Mutating a nanobody against the mouse ADAM9 disintegrin domain

The target is the disintegrin domain of mouse Disintegrin and metalloproteinase domain-containing protein 9 (ADAM9).

Target sequence: APSCGNKLVDPGEECDCGTAKECEVDPCCEGSTCKLKSFAECAYGDCCKDCQFLPGGSMCRGKTSECDVPEYCNGSSQFCPPDVFIQN

Starting nanobody, numbered sequentially along the chain: EVQLVESGGGLVQPGGSLTLSCAASGSIADFGIMAWYRQAPGKKRELVAGILRSGSTHYMDSVKGRFTISRDNAKNSVYLQMNSLRAEDTAVYYCAAHRSDGGKYSDYWGQGTLVTVSS

Predicted structure:
């Protein structure tokens, strides 16, 4: 079941800042509802900075091997695009 | 490192107004989020208002329409205009500067300024 407050973003949540104490100082996530605050686009993720998506083209993951390529933010998602370890 | 110093707190009657100021010792342009928090005795600290570098703002529900946050990057200062004050607004108010990078926060806090709204 979804559980607001476990630091994992469950279905139906936009963010999860954790315990009530952790949420006291989270500028992006409203802990009582697990929804983003009104000025925030995101609250976590490698493509989220200061509650906003990083611009498209920002590097979010460097190469992990010689056969790998760096990953870049797309400007509209808080997540770095998936590699072999990230599935839809 | 940035130091934040609040001023402008004091005793005010219900319905009155105060302007809180937060002066930073360094440039606030590098902080994407500036905010005012408050904490009343025995209560949790709560975000009162925040302002992004872009100028976008957030307010807690109970202060919407009464409080206005602003930032002046040239003066390295953030302000909170508080109007129509109520007894429930009594608290220590803290200025904060946040950087959030990948869900990790770097936070700087002022010492706080007391606002007392007393009838």
């Amino acid at each position: 079941a979804p559980s607001c407050g476990n630091k994992l973003v469950d279905p139906g949540e936009e963010c999860d800042c954790g315990t009530a104490k952790e949420c006291e100082v989270d500028p992006c996530c409203e802990g009582s509802t697990c929804k983003l605050k009104s000025f925030a686009e995101c609250a976590y993720g490698d493509c989220c900075k200061d509650c906003q998506f990083l611009p498209g083209g920002s590097m979010c993951r460097g190469k992990t091997s010689e056969c790998d390529v760096p990953e870049y933010c797309n400007g509209s998602s808080q997540f770095c695009p998936p590699d072999v370890f990230i599935q839809n | 490192e940035v130091q934040l110093v609040e001023s402008g707190g004091g005793l005010v009657q219900p319905g009155g107004s105060l302007t809180l100021s937060c002066a930073a010792s360094g440039s606030i342009a590098d902080f994407g989020i500036m905010a005012w928090y408050r904490q009343a005795p025995g209560k949790k600290r709560e975000l009162v208002a925040g302002i992004l570098r872009s100028g976008s703002t957030h307010y807690m529900d109970s202060v919407k329409g009464r409080f206005t946050i602003s930032r002046d990057n040239a003066k390295n200062s953030v302000y909170l205009q508080m109007n129509s004050l109520r007894a429930e607004d009594t608290a220590v108010y803290y200025c904060a500067a946040h950087r959030s990078d990948g869900g990790k926060y770097s936070d700087y806090w002022g010492q706080g300024t007391l606002v007392t709204v007393s009838s």

Every structure and effect described here comes from a computed prediction of the interface, not from a measurement.

1. Q: The starting nanobody is our template, the best design so far. Its G32 in CDR1 grazes target D50, and its H98 in CDR3 rests on target P27. Do G32Y and H98I improve affinity? A: No, predicted affinity drops. The nanobody cannot be placed reliably, so there are no trustworthy new contacts to explain why.

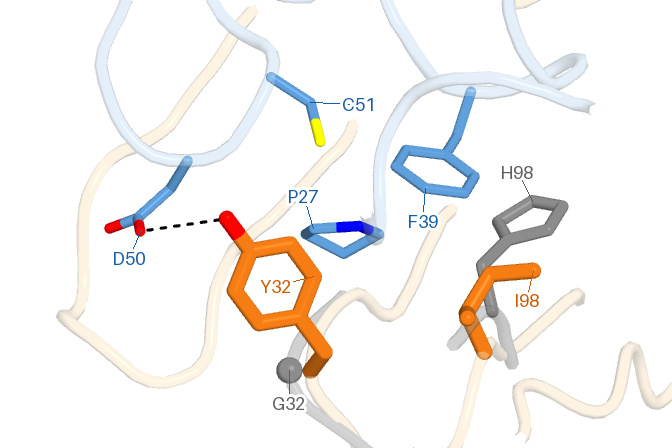
G32Y and H98I near target P27, F39, D50 and C51, with the old binder overlaid on the new pose, old side chains gray, new ones orange and target residues blue. Here and below, any dashes link polar atoms that lie close in one sampled model; only those that persist from model to model count as bonds in the text.

2. Q: In CDR1, I33 sits against target P27, D50 and C51, while the backbone of S100 in CDR3 hydrogen-bonds to target D50. Do I33L and S100T reduce binding? A: Yes, they reduce predicted binding, and the pose is uncertain. Leucine is as hydrophobic as isoleucine but branches further out, so shape may matter, though neither mutation is tested alone.

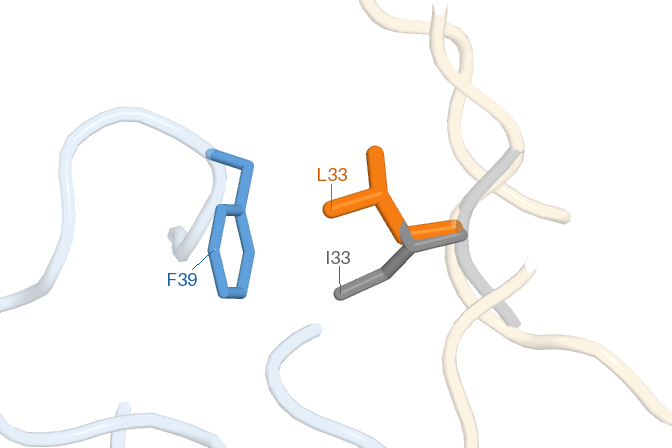
I33L and target F39, with the old binder laid over the new pose.

3. Q: I33K puts a charge where the binder meets target P27, D50 and C51, and T57Y enlarges a CDR2 residue that brushes target S38 and F39. Does this tend to improve or spoil binding? A: It tends to spoil modelled binding. No dependable pose emerges, but burying lysine against a proline and a cysteine could be costly.

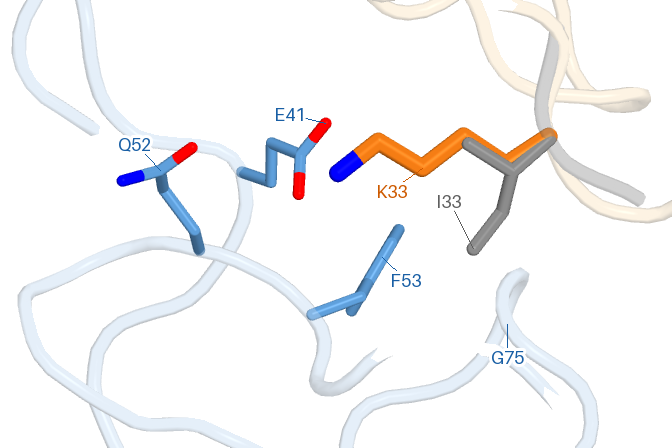
I33K with target E41, Q52, F53 and G75, the old binder superimposed on the new pose.

4. Q: Binder G32 only skims target D50, and S56 in CDR2 only skims target F39. What should we expect from G32H and S56V? A: Binding is likely impaired relative to the template. The predicted placement is too uncertain to show which mutation is responsible.

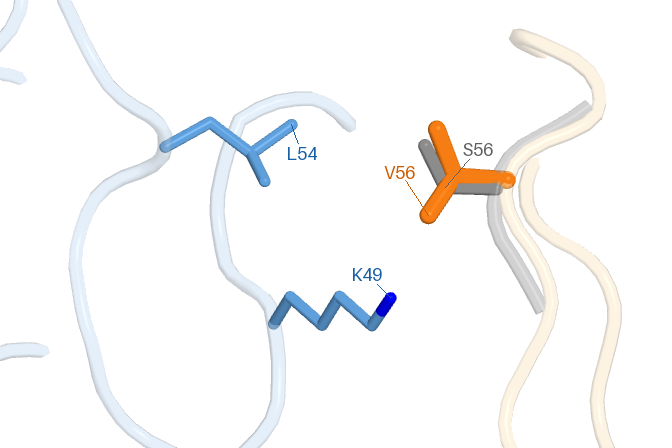
S56V with target K49 and L54, the old binder overlaid on the new pose.

5. Q: I51 in CDR2 hardly reaches target F39, and G103 in CDR3 lightly touches target A43 and Y44. Do the aromatic mutations I51F and G103Y improve affinity? A: No, computed affinity falls, with no convincing pose. A light contact does not necessarily mean there is room for a ring.

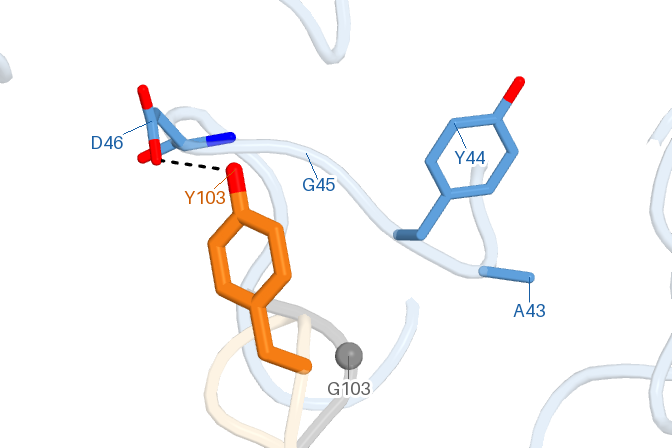
G103Y beside target A43, Y44, G45 and D46.

6. Q: Binder I33 lies on target P27, D50 and C51, and binder S56 is at the edge of target F39. Do the much bulkier I33Y and S56W reduce binding? A: Yes, predicted binding weakens. Crowding is plausible, but the modelled complex is too doubtful to confirm it.

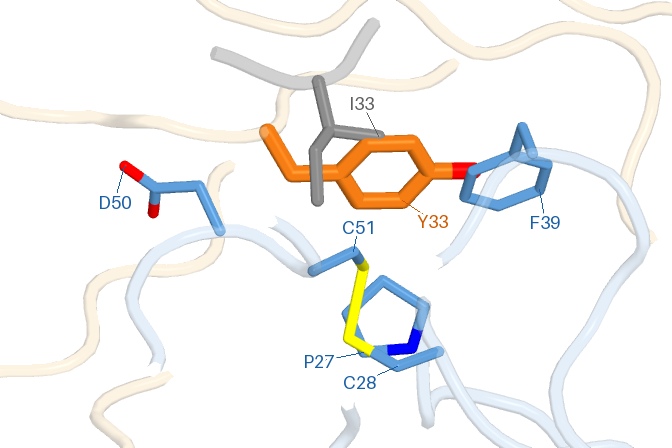
I33Y among target P27, C28, F39, D50 and C51.

7. Q: L52 in CDR2 leans on target F39 and Q52, while binder G103 grazes target A43 and Y44. Do L52V and G103F tend to help or spoil binding? A: They tend to spoil it in the prediction, leaving the pose unsettled. Valine may fall short of the target's ring, or CDR3 may need glycine's flexibility.

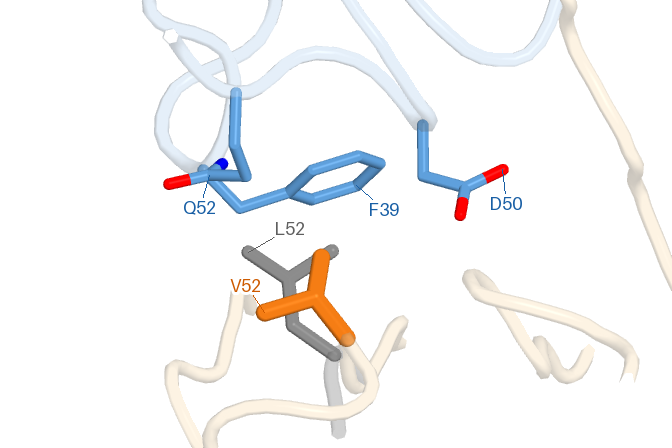
L52V near target F39, D50 and Q52.

8. Q: G32 in CDR1 and R99 in CDR3 both make glancing contact with target D50. What is the expected outcome of G32R and R99K? A: Binding is predicted to be weaker than the template's. An arginine near an aspartate looks attractive on paper, but no reliable pose supports a salt bridge.

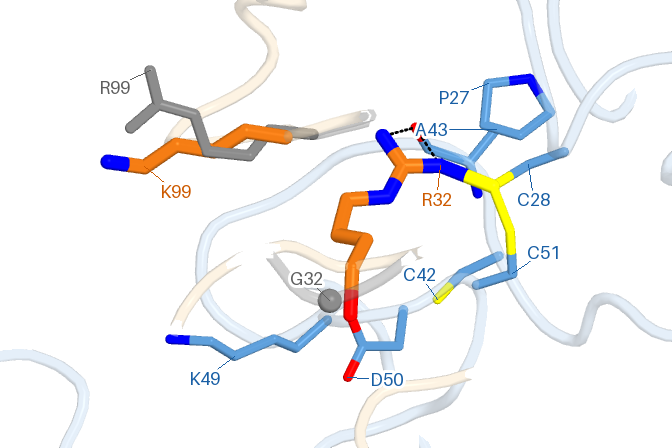
G32R and R99K near target P27, K49, D50 and C51, with the old binder laid over the new pose.

9. Q: H58 in CDR2 lies against target K37 and F39 and hydrogen-bonds to the backbone and side chain of target S38. Binder H98 rests on target P27. Do H58F and H98N improve affinity? A: No, predicted affinity drops, and the placement is unreliable. Phenylalanine cannot make histidine's hydrogen bonds, and asparagine offers proline little nonpolar surface, so either could contribute.

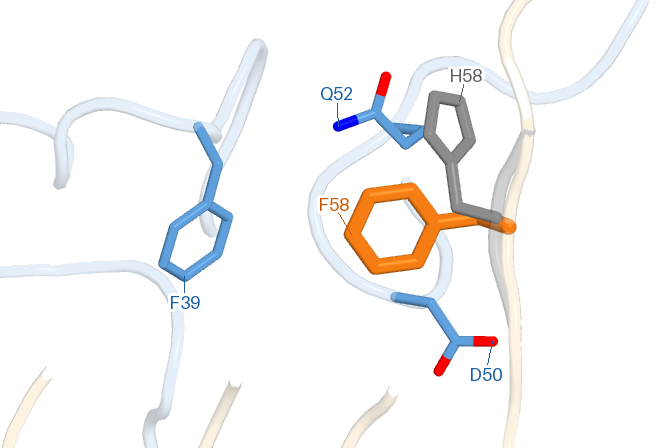
H58F with target F39, D50 and Q52, the old binder superimposed on the new pose.

10. Q: Binder G32 brushes target D50, and binder L52 sits against target F39 and Q52. Do G32F and L52M reduce binding? A: Yes, modelled binding declines. Both new side chains are hydrophobic, but without a credible pose the cause stays open.

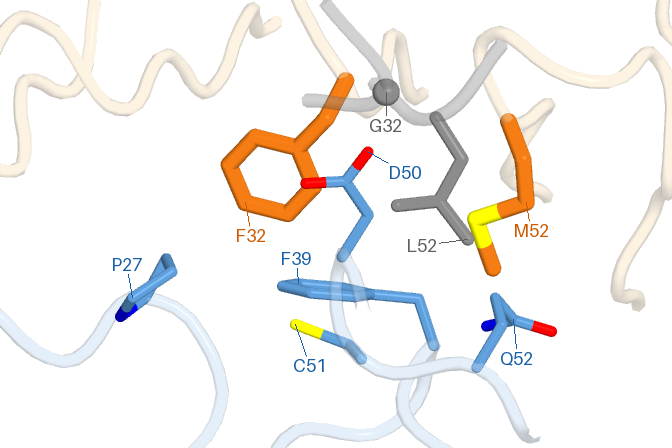
G32F and L52M with target P27, F39, D50, C51 and Q52.

11. Q: Binder G32 and R99 each just reach target D50. Do G32H and R99H tend to improve or spoil binding? A: They tend to spoil predicted binding, and no firm pose results. Every design replacing G32 has lost ground, which may mean CDR1 needs glycine there, although each carries a second mutation.

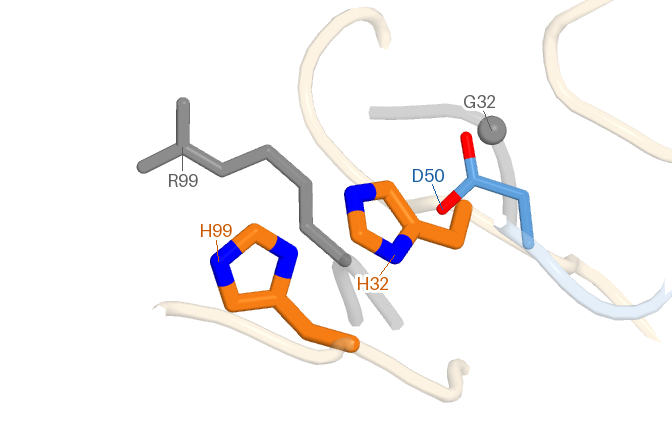
G32H and R99H beside target D50.

12. Q: Binder L52 contacts target F39 and Q52, and binder H98 contacts target P27. How should L52Y and H98M compare with the template? A: Computed binding is likely impaired, and the geometry is too uncertain to interpret. Valine, methionine and tyrosine at binder position 52 have all appeared in losing pairs, hinting that leucine fits well.

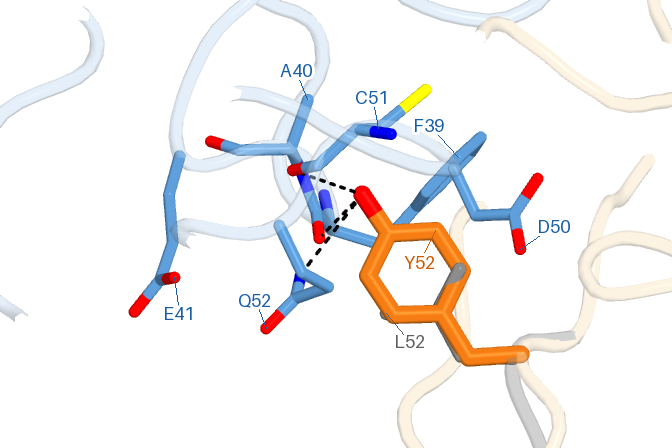
L52Y near target F39, E41, D50 and Q52.

13. Q: In CDR3, S100 hydrogen-bonds through its backbone to target D50, D101 grazes target C48, and Y105 lies on target D26 and P27, hydrogen-bonding to the aspartate. Do S100T, D101F and Y105I improve affinity? A: Yes, predicted affinity improves, and this becomes the template. Binder T100 keeps the backbone bonds, touches target P27 and adds hydrogen bonds to the backbone of target D50 and C51. Binder F101 settles against target K49 and L54. Binder I105 still covers target D26 and P27 without tyrosine's hydrogen bond, and framework Y37 loses its bond to the backbone of target V25. Added nonpolar contact and one less acid near an acidic surface may explain the gain, but the three mutations share the credit. S100T also appears in design 2, so a losing pair need not condemn both members.

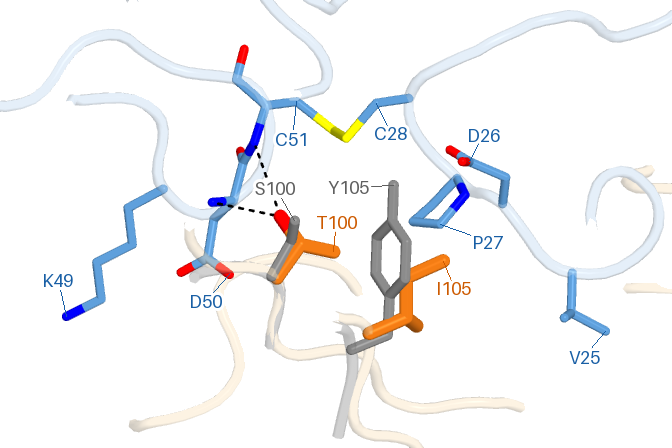
S100T and Y105I with target D26, P27, K49, D50 and C51.

14. Q: K104 and D107 in CDR3 have no lasting contact with the target. Do K104A and D107P reduce binding? A: No, predicted binding holds, and the template stays as it is. Neither new residue engages the target, which probably explains the tolerance.

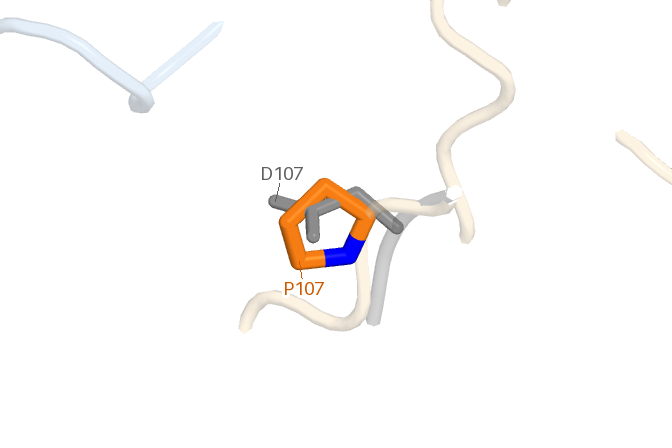
D107P, with no target residue near enough to draw.

15. Q: Binder S56 skims target F39, binder H98 rests on target P27, and binder I105 covers target D26 and P27. Do S56R, H98F and I105L tend to improve or spoil binding? A: They seem to do neither in the prediction, so none is kept. Binder R56 lies against target F39 and forms a salt bridge with target E41. Binder F98 and L105 both touch target P27, but L105 lets go of target D26. Elsewhere, binder I33 reaches target F39, and binder S54 and the backbone of binder R45 hydrogen-bond to target Q52 and E24, respectively. Meanwhile, binder K44 leaves target E24, and binder G102 loses its backbone bond with target C48. The gains and losses may simply cancel.

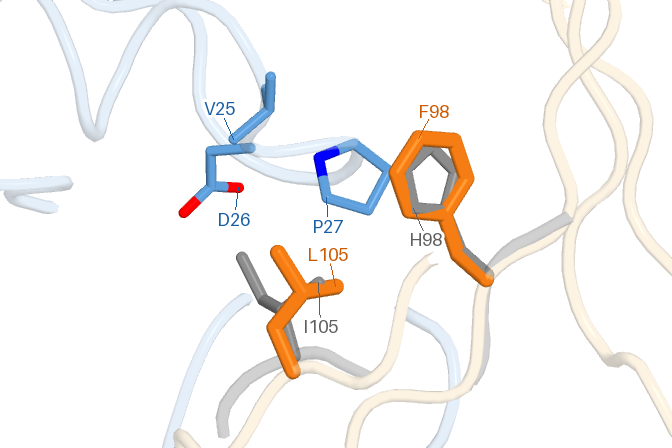
H98F and I105L beside target V25, D26 and P27.

16. Q: Binder S56 lightly touches target F39, while S106 in CDR3 makes no consistent contact. What is the expected outcome of S56K and S106D? A: Predicted binding is slightly improved, and both mutations join the template. Binder K56 only brushes target F39 and Q52, binder D106 stays out of contact, and binder I33 now reaches target F39. Lysine may suit the nearby acid of target E41, but no salt bridge appears and the contacts do not clearly explain the gain.

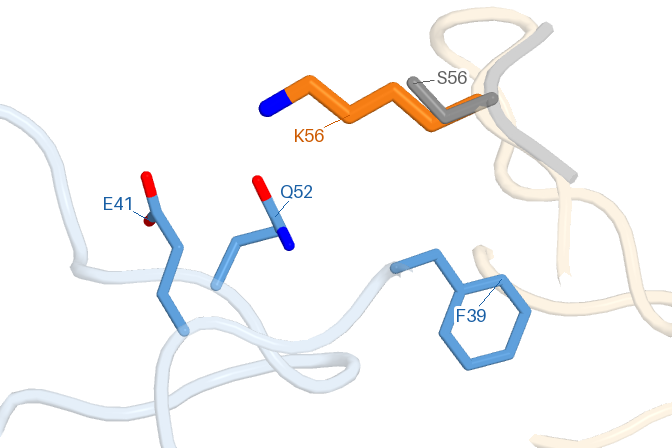
S56K near target F39, E41 and Q52.

17. Q: Binder H98 rests on target P27, and binder K104 has no stable partner on the target. Do H98L and K104A improve affinity? A: Yes, predicted affinity improves slightly, and both are carried forward. Binder L98 stays on target P27. Hydrogen bonds from binder Y37 and T100 to the backbone of target V25 and C51, respectively, show up again, while binder I33 slips off target C51. Leucine may suit the nonpolar proline ring, and K104A was part of a neutral pair in design 14. Still, H98L is not isolated, and designs with isoleucine, methionine or phenylalanine here brought no gain alongside other mutations.

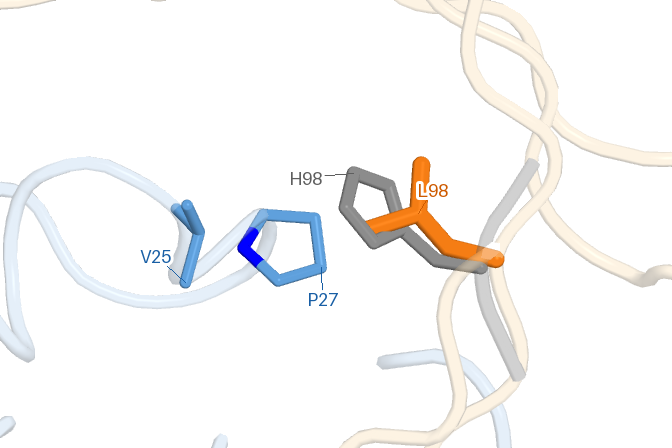
H98L beside target V25 and P27.

18. Q: Binder I33 now lies against target P27, F39 and D50. Binder H58 contacts target K37 and F39 and hydrogen-bonds to target S38. Do I33Y and H58L reduce binding? A: Yes, predicted binding falls sharply, and the template is unchanged. Binder Y33 keeps target P27 and F39 but loses D50, and binder L58 keeps its packing but loses the bonds to target S38. The framework shifts too: Y37 leaves target V25 to bond with the backbone of target E24, and R45 replaces K44 against that glutamate, coming close to the like charge of target K21. Lost hydrogen bonds and a bulky tyrosine could both be responsible.

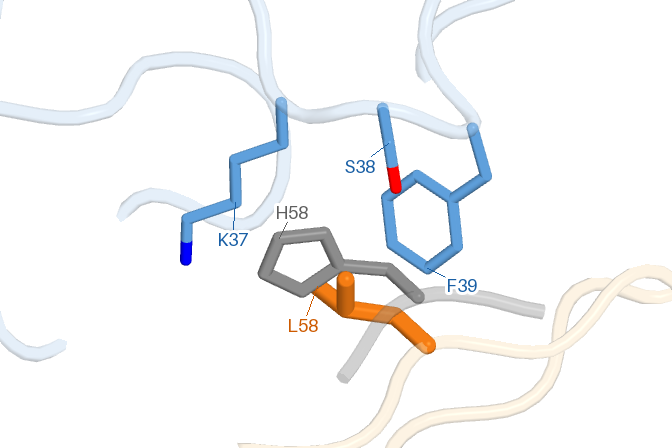
H58L with target K37, S38 and F39.

The best overall is design 17, which carries S56K, H98L, S100T, D101F, K104A, Y105I and S106D. Its predicted binding is far better than the starting nanobody's, with moderate confidence in the modelled interface.

Final sequence: EVQLVESGGGLVQPGGSLTLSCAASGSIADFGIMAWYRQAPGKKRELVAGILRSGKTHYMDSVKGRFTISRDNAKNSVYLQMNSLRAEDTAVYYCAALRTFGGAIDDYWGQGTLVTVSS

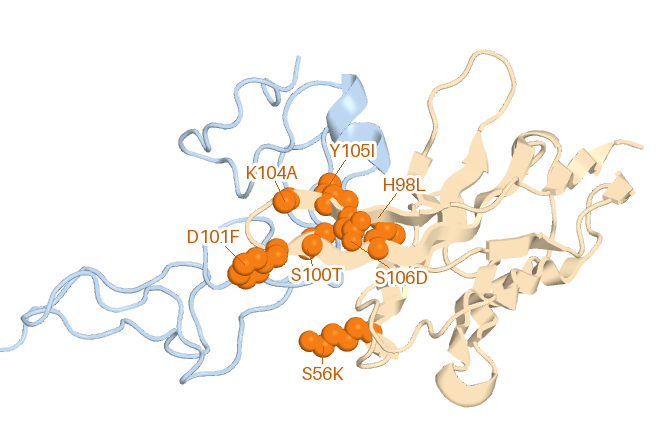
The whole final complex, with the target pale blue, the binder pale orange and side chains that differ from the start as orange spheres.

So what does this target want? The predictions favor nonpolar cover for target P27, supplied by binder I33, L98, T100 and I105. They also favor a CDR3 whose backbone pairs with the target's, through binder T100 to target D50 and binder G102 to target C48, with an aromatic F101 between them lying on target K49.

Around target F39, the favored binder keeps a leucine at 52 and a histidine at 58, which can both pack and hydrogen-bond to target S38. The framework takes part as well, with aromatic Y37 and W109 on target V25, K44 on target E24 and L47 on target K37. Binder positions 104, 106 and 107 make no steady contact and appear tolerant.

The predictions argue against replacing binder G32 or G103 with large residues, changing the size, shape or charge of I33 or L52, or removing the hydrogen bonding of H58. Since every design combines mutations, these are patterns across designs and not verdicts on single residues.